Side-chain swaps in a nanobody directed at a bacterial cupin

The target was a bacterial quercetin dioxygenase-like cupin family protein.

Target sequence: MTQPTIIRKHLLTATLGARQVTSVEIKEITFDSGQKAGLHLHPCPVTGYIVAGTAIMQIAGQEPLILKTGDAFYEPADTHIIEFSNYSAAEPMTFIAFYLLNGDQELIKML

Starting nanobody, numbered sequentially along the chain: QVQLVETGGGSVQAGDSLTLSCAASERGVFSLLIGWYRQVPGKEREPVAALNVRIDSTNYADSVEGRFTISRDNAKNTMYLRMSSLKPEDTAVYYCAAFTLRGPYSVKSYWGQGTQVTVSS

All structures and outcomes described here were predicted by computation, and none was measured.

1. The first trial swapped binder L to F at position 32, R to S at 54, L to F at 101 and V to M at 107. The original residues touched target I56, Y87, I66 and the P64/I66 patch, respectively. Grafting these swaps onto the starting design loosened its predicted grip. No reliable pose emerged, and no single swap could be blamed.

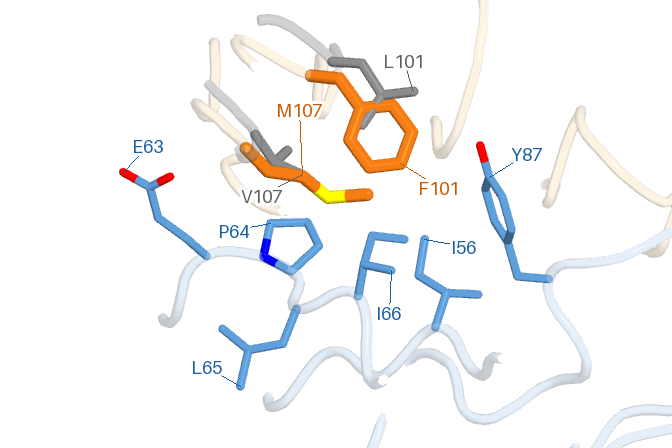
V to M at position 107 and L to F at 101 near target P64 and I66, with old side chains gray, new ones orange and target residues blue. Throughout, dashed lines are the polar contacts of just the one model drawn; the text follows the consensus of the predictions, so the two can differ.

2. This trial combined L to N at position 33, R to L at 54, S to Y at 57 and S to K at 109. Binder L33 lay against target I56, P64 and E83, while the others hydrogen-bonded to target Y87, K36 and E63, respectively. Under these swaps, computed affinity moved downward. The binding geometry was uncertain, though lost packing and hydrogen bonds may both have contributed.

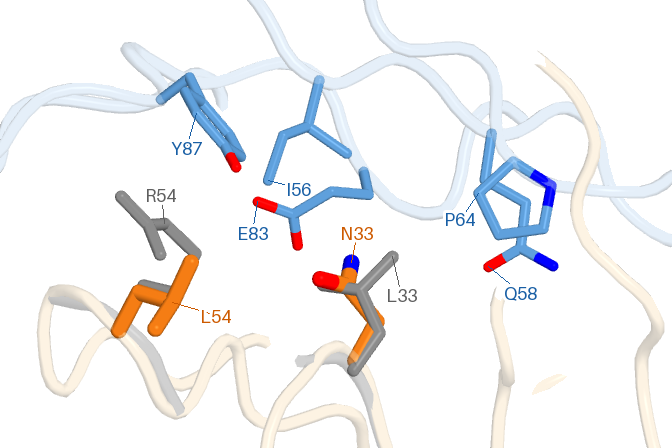
L to N at position 33 and R to L at 54, overlaid on the earlier pose near target I56, P64, E83 and Y87.

3. R to P at position 54 was tried alone. This CDR2 arginine rested on target Y87 and hydrogen-bonded to its backbone. Predicted affinity went down, so the starting design was retained. The variant could not be placed reliably; proline, which lacks a hydrogen-bond donor and restricts the backbone, may have suited the starting loop poorly.

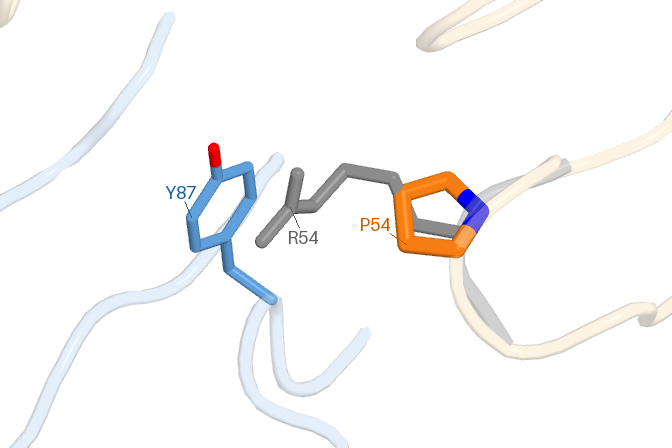
R to P at position 54 beside target Y87.

4. The next swap was V to T at position 107, where the CDR3 valine touched target P64 and I66. The effect was a tighter modelled hold, and this became the best design so far. T107 stayed against P64 and hydrogen-bonded to target E63, suggesting that a hydroxyl on a similarly sized side chain suited the nearby carboxylate. Binder Y37, in the framework, also shifted from target I82 to A60 and G61.

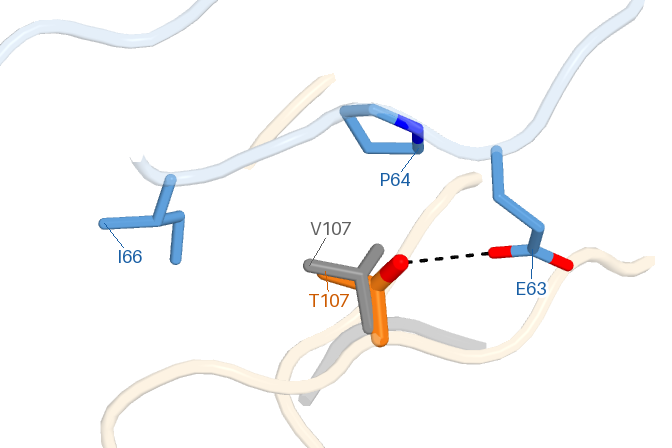
V to T at position 107 with target E63, P64 and I66.

5. I to Y at position 55 replaced a CDR2 residue lying against target G34. When it was introduced into the best design so far, predicted binding was greatly weakened. No dependable pose was found, but the aromatic ring may have been too bulky beside this target loop.

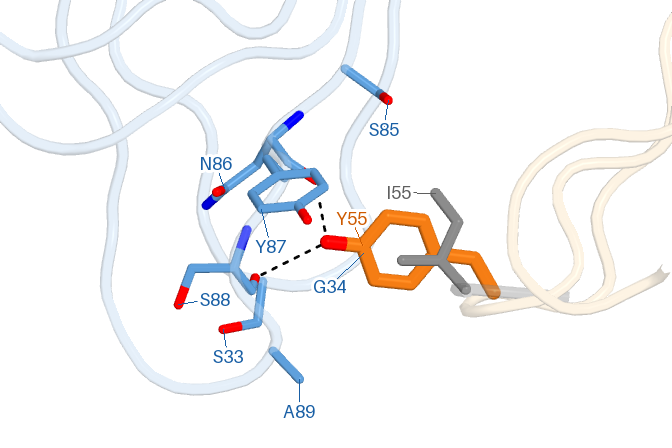
I to Y at position 55 near target G34 and S85 through A89.

6. S to L at position 57 replaced a CDR2 serine that touched and hydrogen-bonded to target K36. Grafting it onto the best design so far sharply loosened the computed grip. The new contacts were unresolved; loss of the hydroxyl and added bulk were both plausible causes.

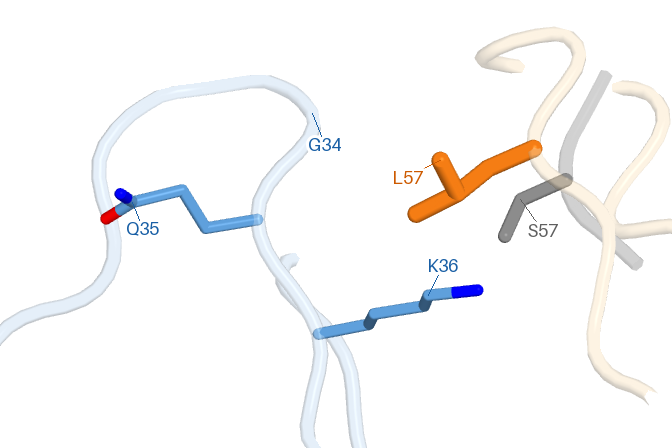
S to L at position 57 with target G34, Q35 and K36.

7. L to F at positions 32 and 33 accompanied R to E at 54 and I to L at 55. The CDR1 leucines together covered target I56, P64 and E83, while binder R54 and I55 met target Y87 and G34. Under this combination, expected affinity moved steeply downward. Without a trustworthy pose, crowding by the rings remained only one possible explanation.

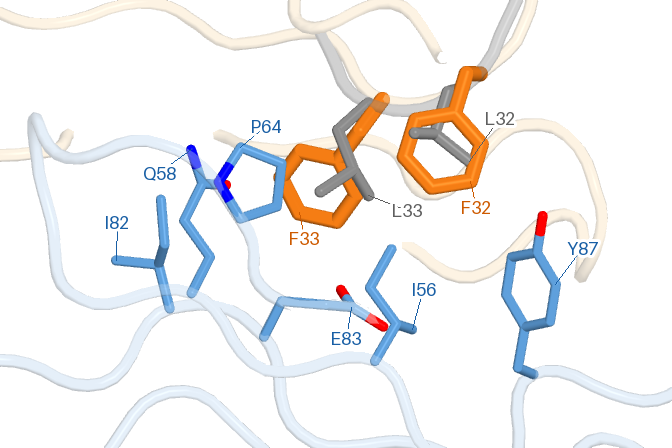
L to F at positions 32 and 33, overlaid on the earlier pose near target I56, P64 and E83.

8. L to F at position 33 was joined by N to V at 52, S to V at 57 and S to A at 109. Binder L33 touched target I56, P64 and E83; N52 hydrogen-bonded to target E83 and S85, and the serines to target K36 and E63. Predicted affinity went down markedly. The arrangement was uncertain, but stripping these polar groups probably contributed.

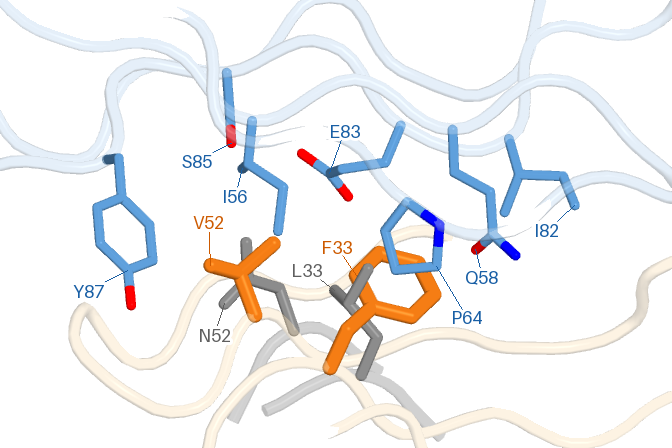
L to F at position 33 and N to V at 52 near target I56, P64, E83 and S85.

9. The swaps were S to N at position 31, R to P at 54, I to G at 55 and P to D at 104. Binder S31 had no persistent contact, R54 met target Y87, I55 met target G34, and P104 grazed target I66 and Y87. The effect was a much tighter predicted hold, and all four were carried forward. P54 rested on Y87, and the backbones of P54 and G55 hydrogen-bonded to those of target A89 and Y87, respectively. Binder N31 and D104 made no lasting contact. Elsewhere, binder L32 gained target I66 and Y87, N52 bonded to the backbone of target N86, and L33 left target I56. Since proline alone had fared worse, the adjacent glycine may have let the loop accommodate it, although no variant isolated this.

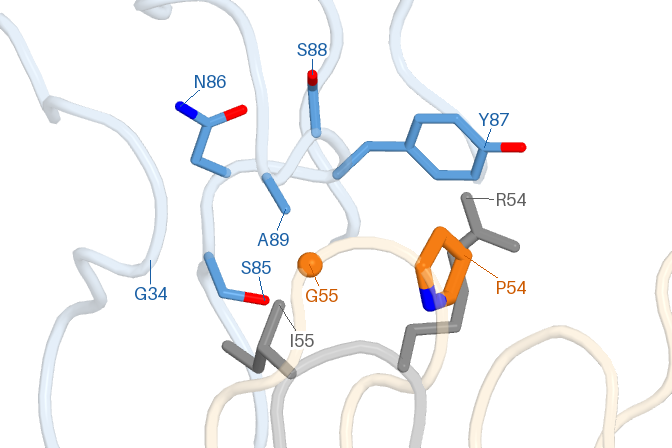
I to G at position 55 and R to P at 54 near target G34, Y87 and A89.

10. N to Q at position 59 lengthened a CDR2 residue that touched target K36 and L39 and hydrogen-bonded to the backbone of target A37. When it entered the best design so far, modelled binding was severely weakened. Q59 only brushed target R19, away from its former partners, suggesting that the original fit depended on the shorter amide's reach.

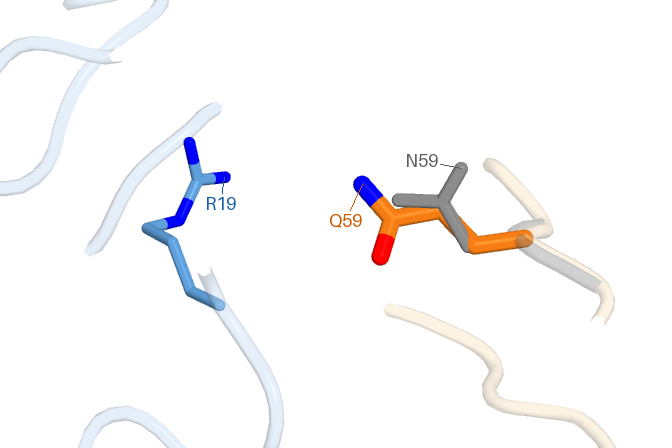
N to Q at position 59 near target R19, with the old binder overlaid on the new pose.

11. This trial combined L to R at position 33, N to F at 59, F to M at 99 and Y to S at 105. Binder L33 and F99 shared target Q58 and P64, N59 met target K36, A37 and L39, and Y105 skimmed target K68. Grafting these swaps onto the best design so far greatly loosened its predicted grip. No credible pose remained to separate their effects.

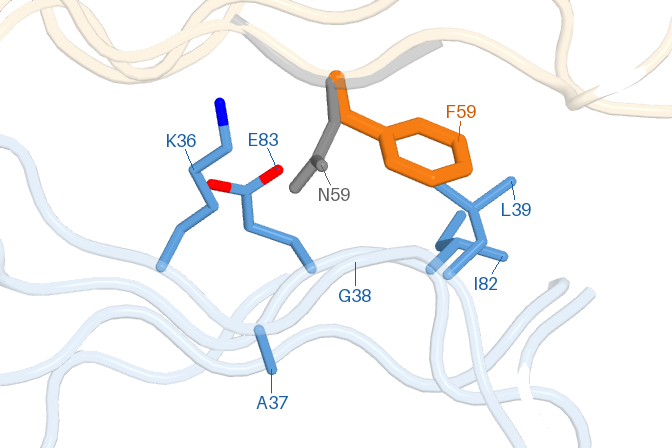
N to F at position 59, overlaid on the earlier pose near target K36, A37 and L39.

12. L to H at position 33 altered only the CDR1 leucine lying against target Q58, P64 and E83. Under this swap, computed affinity moved far downward. The histidine's contacts could not be established, but a flat, polar ring probably fitted less well than a branched aliphatic chain.

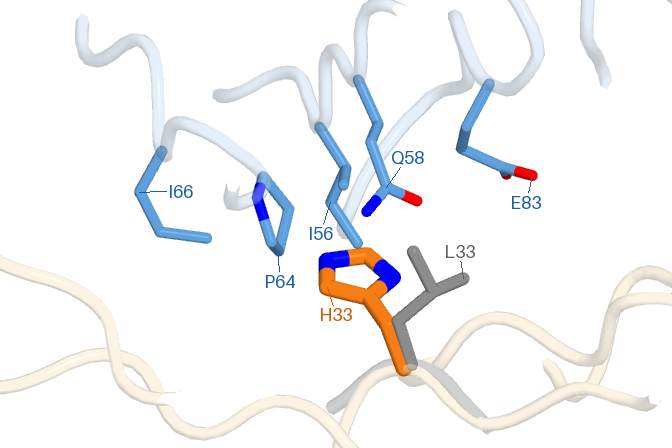
L to H at position 33, overlaid on the earlier pose near target Q58, P64 and E83.

13. N to Y at position 52 replaced a CDR2 residue that touched target I56 and hydrogen-bonded to target S85 and the N86 backbone. Predicted affinity went down substantially. The pose was unreliable; tyrosine presumably could not reproduce the compact amide's bonds in the available space.

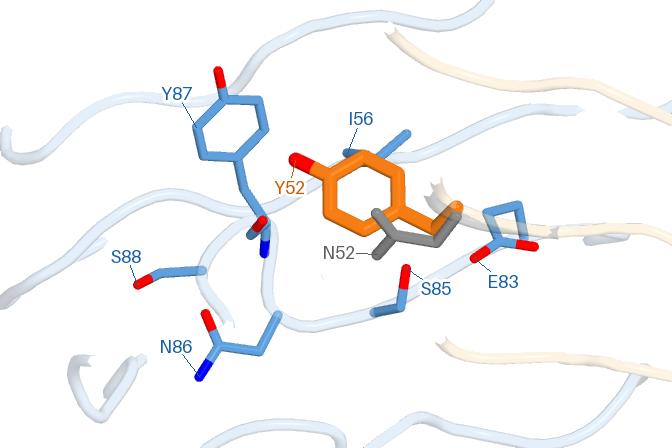
N to Y at position 52, overlaid on the earlier pose near target I56, S85 and N86.

14. The swaps were N to G at position 52, P to I at 54, S to P at 57 and L to S at 101. Binder N52 and P54 engaged the target stretch from S85 to A89, S57 touched target G34, and L101 covered target I66. The effect was a far looser modelled hold. No clear pose emerged, and either a distorted CDR2 or lost hydrophobic packing could have been responsible.

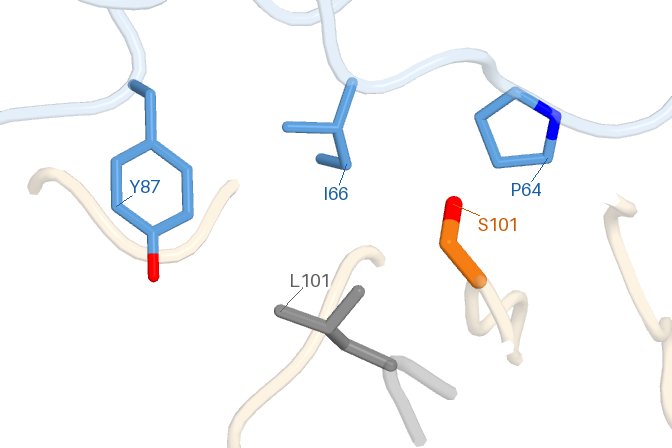
L to S at position 101, overlaid on the earlier pose near target P64, I66 and Y87.

15. R to V at position 102 replaced a CDR3 residue without consistent target contact. When it was introduced, predicted binding was improved, and the swap was kept. V102 likewise had no regular partner, so direct contacts did not explain the gain. Binder Y105 now rested on target I66, possibly reflecting an adjustment of the loop.

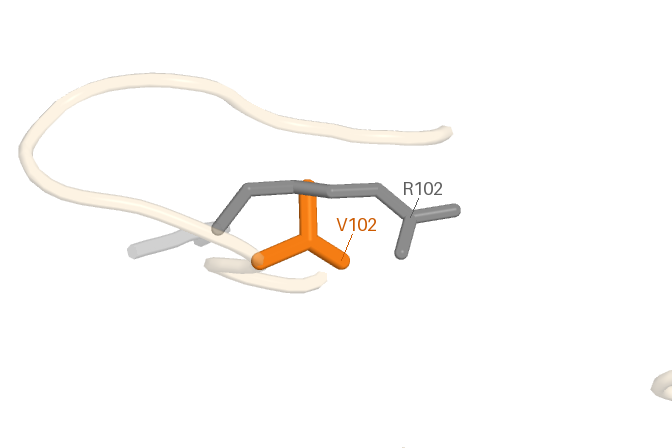
R to V at position 102, with no target residue close enough to draw.

16. G to L at position 55 added a side chain where the binder's backbone hydrogen-bonded to that of target Y87. Grafting it onto the best design so far drastically loosened the expected grip. The variant had no well-defined pose; leucine may have crowded the site or disfavored a backbone shape accessible to glycine.

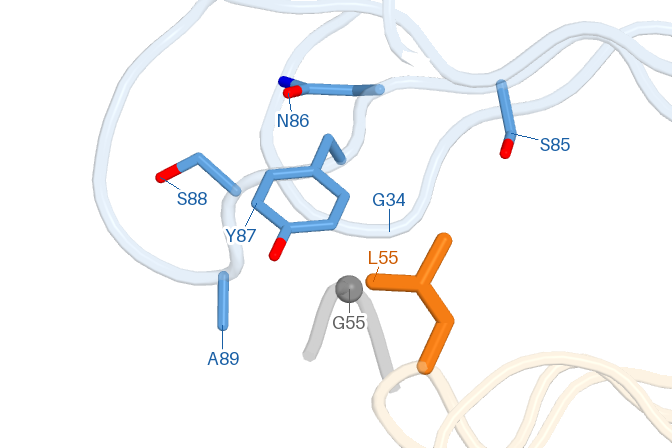
G to L at position 55 near target G34 and S85 through A89.

The best design overall came from trial 15 and was predicted to bind far better than the start. It carried S to N at position 31, R to P at 54, I to G at 55, R to V at 102, P to D at 104 and V to T at 107.

Final sequence: QVQLVETGGGSVQAGDSLTLSCAASERGVFNLLIGWYRQVPGKEREPVAALNVPGDSTNYADSVEGRFTISRDNAKNTMYLRMSSLKPEDTAVYYCAAFTLVGDYSTKSYWGQGTQVTVSS

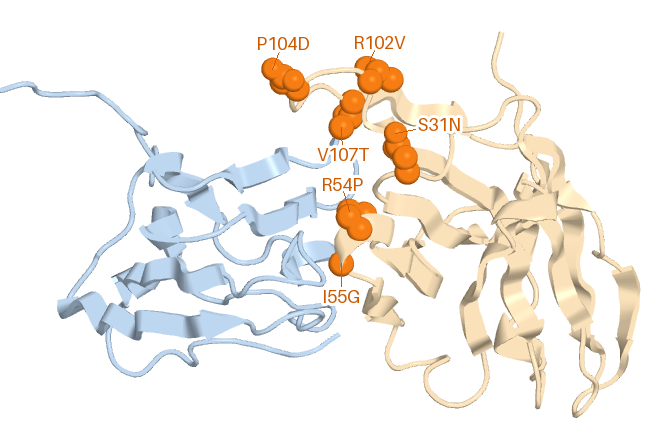
The final complex, with the target pale blue, the binder pale orange and side chains differing from the start as orange spheres.

The predictions favored a compact CDR2, with binder P54 and G55 together pairing with the backbone of target A89 and Y87. Around them, short polar side chains were preferred: N52 bonding to target S85 and N86, S57 beside target G34, and N59 bonding to target A37 and E83. Hydrophobic binder residues L32, L33, F99, L101 and Y105 covered the target surface around I56, P64 and I66, while the small hydroxyl-bearing T107 and S109 engaged target E63. In the framework, Y37 and P47 met target I82 and D62 met target L111, though these positions were never varied. The predictions disfavored larger side chains at binder positions 52, 55, 57 and 59, histidine at 33, and proline at 54 introduced on its own.